Student: What is the target, and how does the starting design sit on it?

The target, an S24/S26 family peptidase from Bacteroides: MKKTFDNVVLLSEVHRLVRRGYAVTIPVRGNSMLPFLADGRDAVVLRAHESSSLRVGTLALVRTGDGRIVLHRIVRRNGRHLWLQGDGNVAQMEEADLADVLAVAVAVVRKERTYPVSGRAWRFYSWCWLHLGHWRRYVLAVYRRLAL

The starting design, a 66-residue minibinder: DNKEKAIKLFSFFLKAQLPDVPDEKIKKAAKEFVEFALKNEPKAEKLFEAYLKRAKKELGIDFEDQ

Tutor: The binder lays three helices against a largely hydrophobic, helical surface running from the target's Arg120 to Ala147. Helix 1 also reaches loops carrying the target's Phe36 and Arg41. All structures and outcomes here are computed estimates, and none has been measured.

Student: What happens when the binder's Phe10 goes to Ser?

Tutor: That design comes out behind in the prediction. Phe10, on helix 1, rests against the target's Val139 and Val142, while serine makes no lasting contact. It is probably too small and polar to cover them.

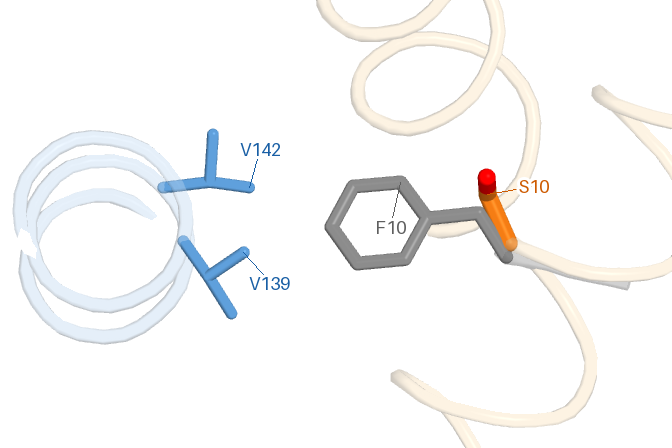
Phe10 to Ser beside the target's Val139 and Val142, with the old side chain gray, the new one orange and target residues blue. Here and below, any dashes link polar atoms that lie close in one sampled model; only those that persist from model to model count as bonds in the text.

Student: And Phe12 to Lys, Phe48 to Leu and Tyr51 to Leu together?

Tutor: The prediction is about level, so the starting design remains the working design. Positions 12 and 48 have little or no target contact either way. On helix 3, Leu51 keeps the target's Trp127 and Cys128 but gives up Leu132 and a hydrogen bond to the His131 backbone. New hydrogen bonds from the binder's Gln17 may compensate.

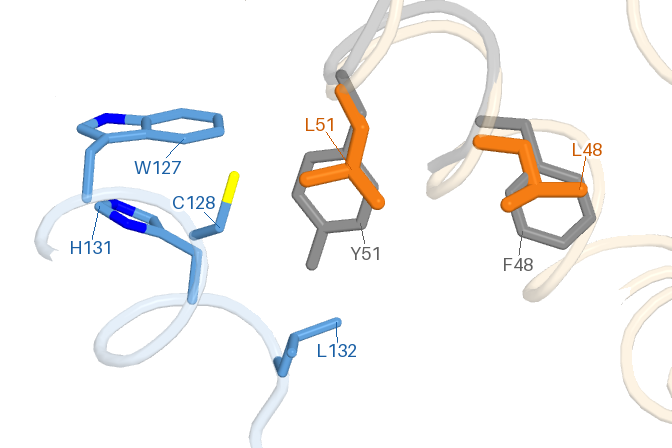
Tyr51 to Leu and Phe48 to Leu, with the target's Trp127, Cys128, His131 and Leu132.

Student: What about the binder's Phe36 to His?

Tutor: It comes out far behind in the prediction. From helix 2, phenylalanine lies against the target's Trp135 and Tyr138, and histidine holds neither. These aromatics seem to prefer a less polar ring.

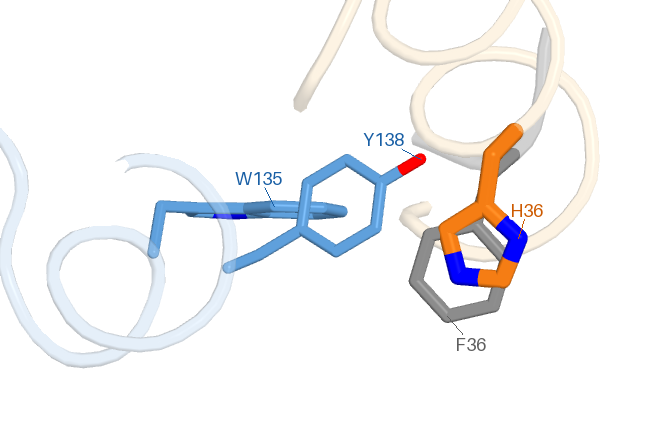
Phe36 to His near the target's Trp135 and Tyr138.

Student: Suppose Phe33 goes to Ala and Leu59 to Gln.

Tutor: The prediction puts that behind. Phe33, on helix 2, nestles among the target's Trp135, Tyr138, Val139 and Val142, but alanine only grazes Tyr138 and Val142. On helix 3, Gln59 loses leucine's contacts with the target's Arg120, Ala121 and Phe124, and the binder shifts. Either loss of hydrophobic packing could be responsible.

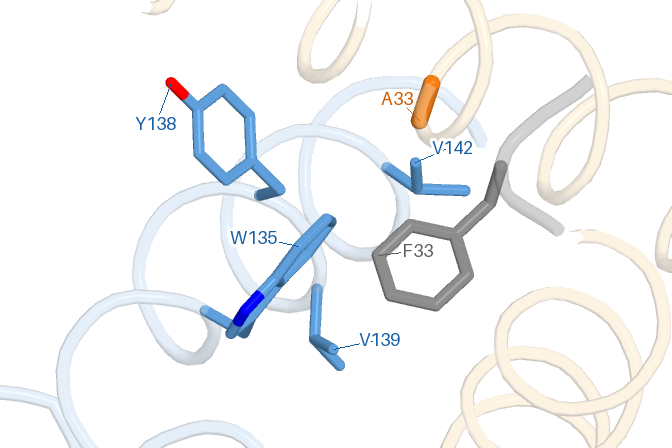
Phe33 to Ala among the target's Trp135, Tyr138, Val139 and Val142.

Student: How does Arg54 to Tyr fare?

Tutor: Far behind in the prediction. Both side chains reach from helix 3 to the target's Phe124 and Trp127, so the local contacts don't explain it. Helix 1 does rearrange, with Phe10 leaving the target's Val142 and Gln17 leaving its Tyr143.

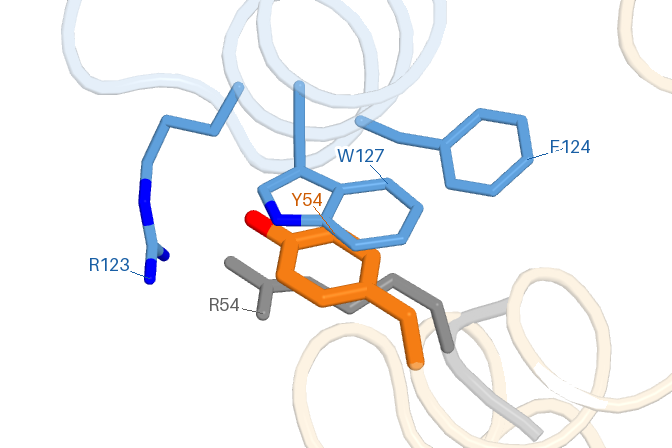
Arg54 to Tyr with the target's Arg123, Phe124 and Trp127.

Student: And Phe13 to Trp with Tyr51 to Ile?

Tutor: Neither ahead nor behind by much in the prediction, so neither mutation is kept. On helix 1, Trp13 retains the target's Tyr125 and trades its Phe36 for Pro35 and Val139. Ile51 retains the target's Cys128 and picks up Phe124, but loses tyrosine's other contacts. One hydrophobic fit apparently replaces another.

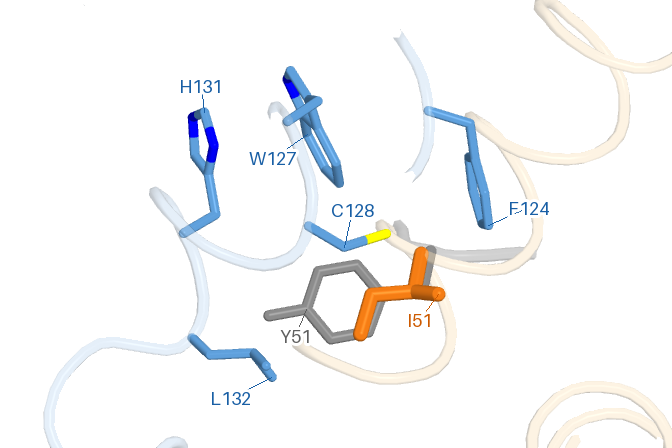
Tyr51 to Ile with the target's Phe124, Trp127, Cys128, His131 and Leu132.

Student: What do Leu9 to Pro, Phe10 to Tyr and Lys25 to Glu do?

Tutor: They come out far behind in the prediction, and the binder can't be placed reliably. The original residues touch the target's Phe124, the two valines and Leu146, respectively. Proline may disrupt helix 1, though the mutations can't be judged separately.

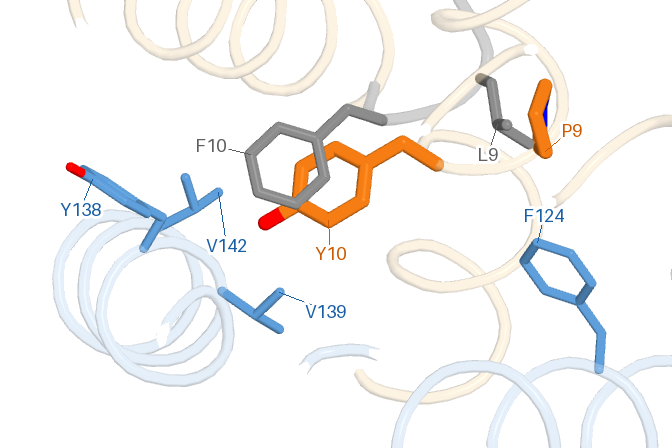
Phe10 to Tyr and Leu9 to Pro, with the target's Phe124, Tyr138, Val139 and Val142.

Student: What about Glu58 to Lys?

Tutor: This design lands far behind in the prediction. Glu58, on helix 3, forms a salt bridge with the target's Arg123 and leans on Phe124. Lysine loses both, making just a backbone hydrogen bond with the target's Arg120. A positive charge is probably unwelcome beside those arginines.

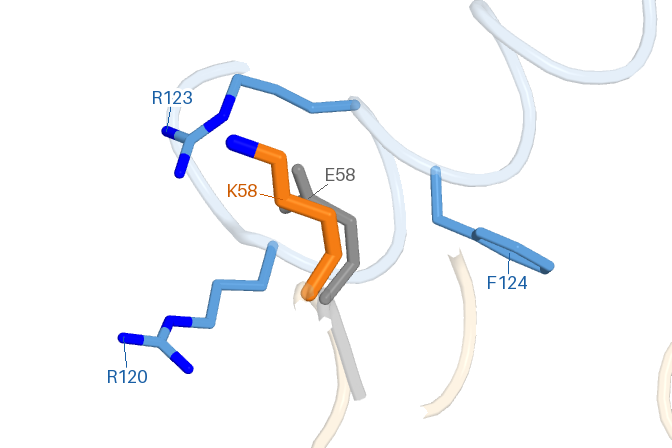
Glu58 to Lys beside the target's Arg120, Arg123 and Phe124.

Student: And Glu58 to Met?

Tutor: Methionine comes out ahead in the prediction and enters the working design. It lies along the target's Arg123 and Phe124, so the salt bridge is dispensable. A flexible, uncharged side chain plausibly suits both the ring and arginine's hydrocarbon stem, without the repulsion lysine would bring.

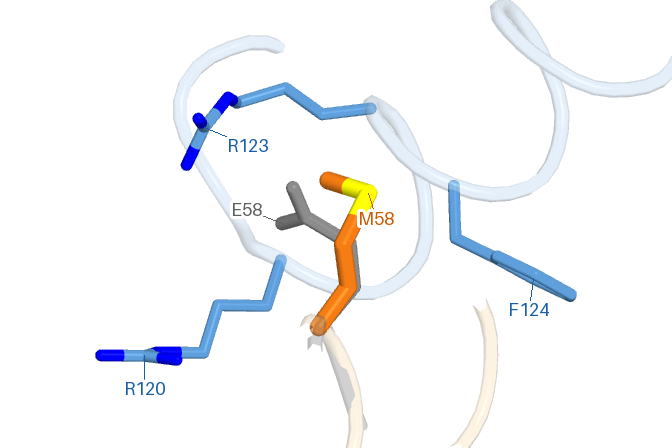
Glu58 to Met beside the target's Arg120, Arg123 and Phe124.

Student: How about Phe13 to Leu with Phe33 to Trp?

Tutor: The pair falls far behind the working design in the prediction. Leu13 keeps the target's Tyr125 and gains Phe124, but loses its Phe36 and Val139. Trp33 retains phenylalanine's partners, yet the binder's Phe10 comes off both valines. Crowding by the larger ring is possible, as is a poor fit at 13.

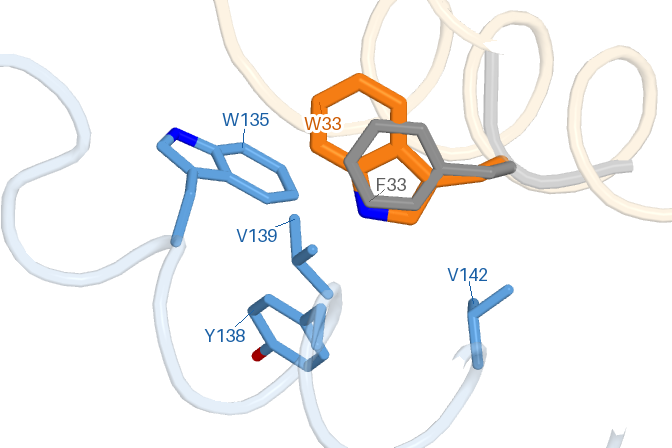
Phe33 to Trp among the target's Trp135, Tyr138, Val139 and Val142.

Student: What if Phe33 goes to Val and Glu41 to Gln?

Tutor: In the prediction, that comes out far behind. Val33 reaches only the target's Val142, probably leaving the pocket underfilled. Gln41, in the loop after helix 2, still touches the target's Trp135 but lacks glutamate's hydrogen bond to it. Both could contribute.

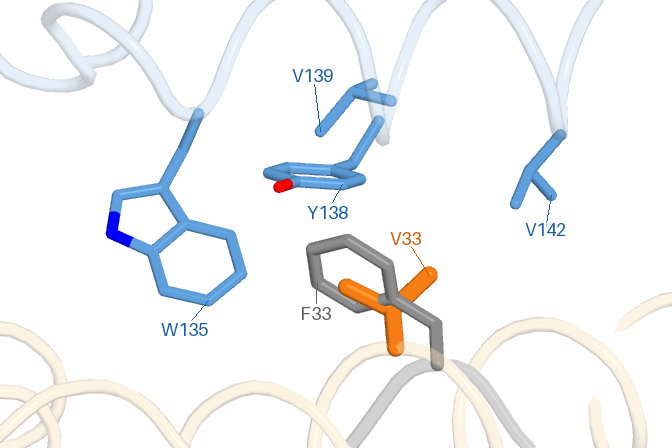
Phe33 to Val with the target's Trp135, Tyr138, Val139 and Val142.

Student: And Lys25 to Trp, Ala55 to Val and Leu59 to Gln?

Tutor: Far behind in the prediction, with no trustworthy placement of the binder. In the working design, Lys25 meets the target's Leu146, while Ala55 and Leu59 sit against its Phe124. Added bulk at 25 or 55, or polarity at 59, might spoil that fit.

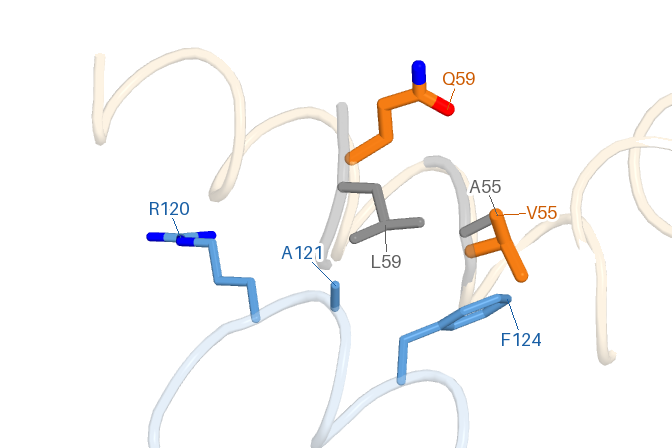
Leu59 to Gln and Ala55 to Val, overlaid on the earlier design's pose, with the target's Arg120, Ala121 and Phe124.

Student: What comes of Leu18 to Ala, Glu41 to Asp and Tyr51 to Phe?

Tutor: The prediction puts them ahead, and all three join the working design. Ala18, in a loop, sheds most of leucine's contact with the target's Tyr143, Leu146 and Ala147. Asp41 hydrogen-bonds to the target's His134 as well as Trp135. Phe51 loses the backbone hydrogen bond but fits against the target's Trp127, Cys128, His131 and Leu132. The shorter acid and plainer ring may suit these sites, but credit belongs to the set.

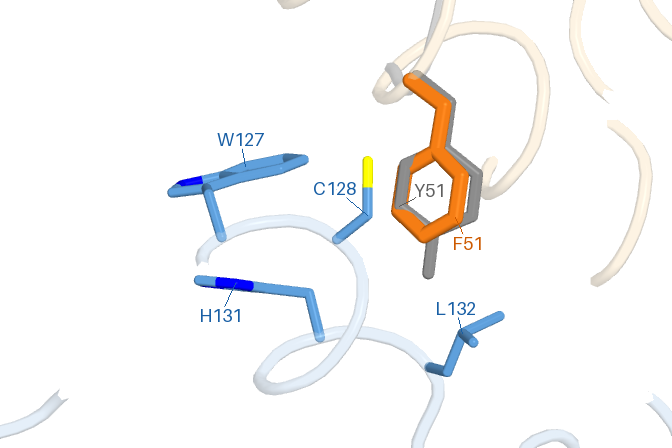
Tyr51 to Phe against the target's Trp127, Cys128, His131 and Leu132.

Student: And Lys5 to Ala, Ala37 to Pro and Arg54 to Gln?

Tutor: That set comes out far behind in the prediction. Position 5 stays off the target, Pro37 still touches its Trp135, and Gln54 keeps its Phe124 and Trp127, so these contacts explain little. Proline may distort helix 2, where Phe33 loses the target's Trp135, or arginine's loss may matter.

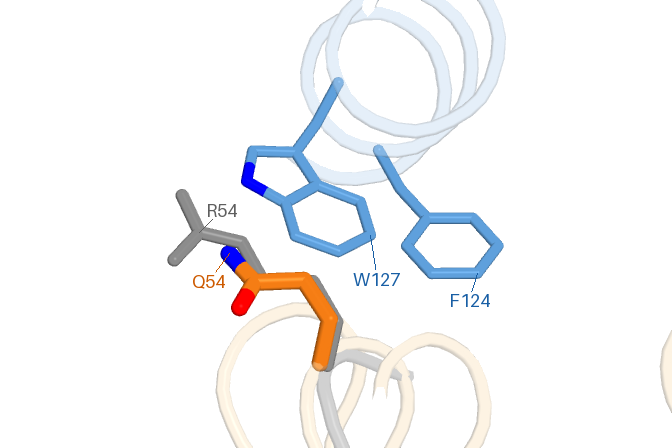
Arg54 to Gln beside the target's Phe124 and Trp127.

Student: What does Leu14 to Ala do alone?

Tutor: It leaves the design far behind in the prediction. Leucine reaches from helix 1 to the target's Val142 and Leu146, whereas alanine just brushes Leu146. The binder's Phe10 and Phe13 also lose contacts, suggesting that leucine helps seat the helix.

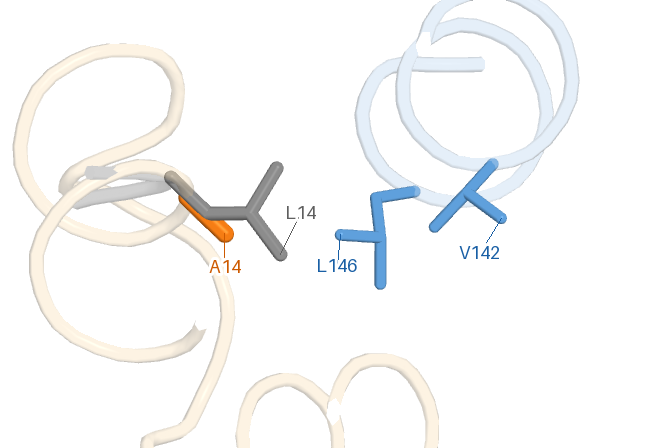
Leu14 to Ala near the target's Val142 and Leu146.

Student: And Phe33 to Arg?

Tutor: Arginine comes out far behind in the prediction. It touches the target's Tyr138 and Val142 but loses Trp135 and Val139, and the binder shifts. A charged group likely sits poorly in this hydrophobic pocket.

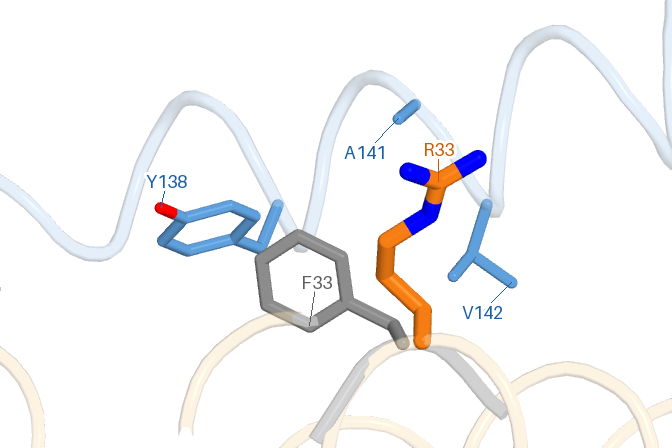
Phe33 to Arg, with the old binder overlaid on the new pose, near the target's Tyr138, Ala141 and Val142.

Student: What about Phe10 to Leu with Glu32 to Tyr?

Tutor: The prediction has them far behind. Leu10 loses the ring's contact with the target's Val139, and on helix 2, Tyr32 gives up the salt bridge to its Arg145. Neither settles on the target, and either loss could matter.

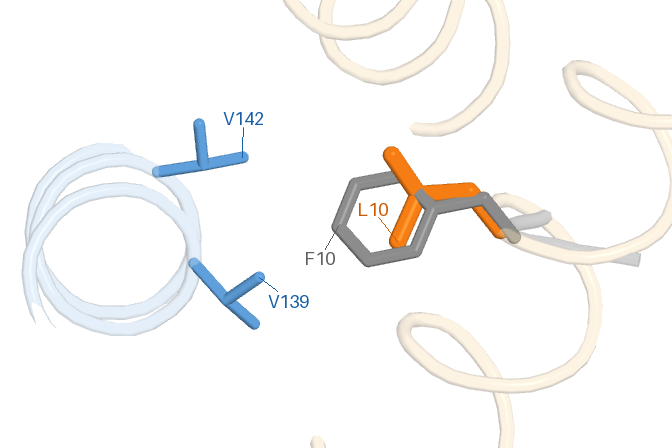
Phe10 to Leu near the target's Val139 and Val142.

Student: And Asn2 to Leu with Ala29 to Gly?

Tutor: They come out ahead in the prediction, and both are carried forward. Position 2 stays clear of the target. On helix 2, Gly29 loses alanine's contact with the target's Leu146 and only skims Val142. Meanwhile, the binder's Val21 gains the target's Ala147, Lys25 gains its Leu146, and Phe10 moves from its Val139 to Leu132. Removing a methyl group may let the binder resettle, but the contacts give no clear cause.

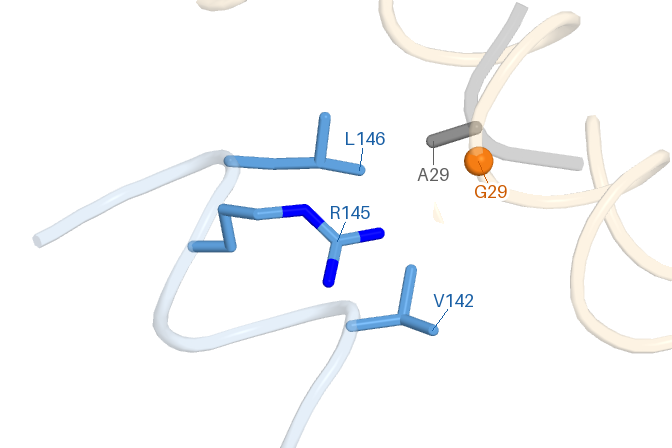
Ala29 to Gly with the target's Val142, Arg145 and Leu146.

Student: Which design is best overall?

Tutor: That last one, which comes out far ahead of the start, with a confidently predicted interface. It carries Asn2 to Leu, Leu18 to Ala, Ala29 to Gly, Glu41 to Asp, Tyr51 to Phe and Glu58 to Met.

Its sequence: DLKEKAIKLFSFFLKAQAPDVPDEKIKKGAKEFVEFALKNDPKAEKLFEAFLKRAKKMLGIDFEDQ

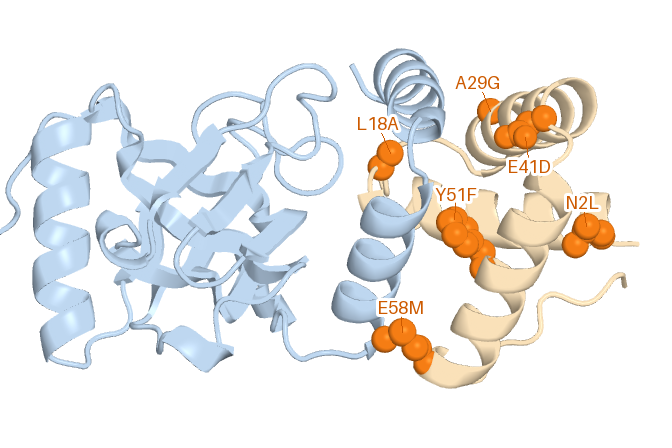
The whole final complex, with the target pale blue, the binder pale orange and side chains that differ from the start as orange spheres.

Student: So what does this target want from a binder?

Tutor: The predictions favor broad hydrophobic coverage. That means phenylalanine at binder positions 33 and 36 against the target's Trp135 and Tyr138, and Phe10, an aromatic at 13 and Leu14 on helix 1. On helix 3, they favor a hydrophobic residue at 51, with Arg54, Met58 and probably Leu59 around the target's Phe124. Acids at binder positions 32 and 41 serve the target's Arg145 and Trp135, though neither is tested alone.

The predictions go against trimming position 10 to serine or 14 to alanine, a polar ring at 36, tyrosine at 54, and positive charge at 33 or 58. Helix prolines also look risky, though they appear only alongside other mutations.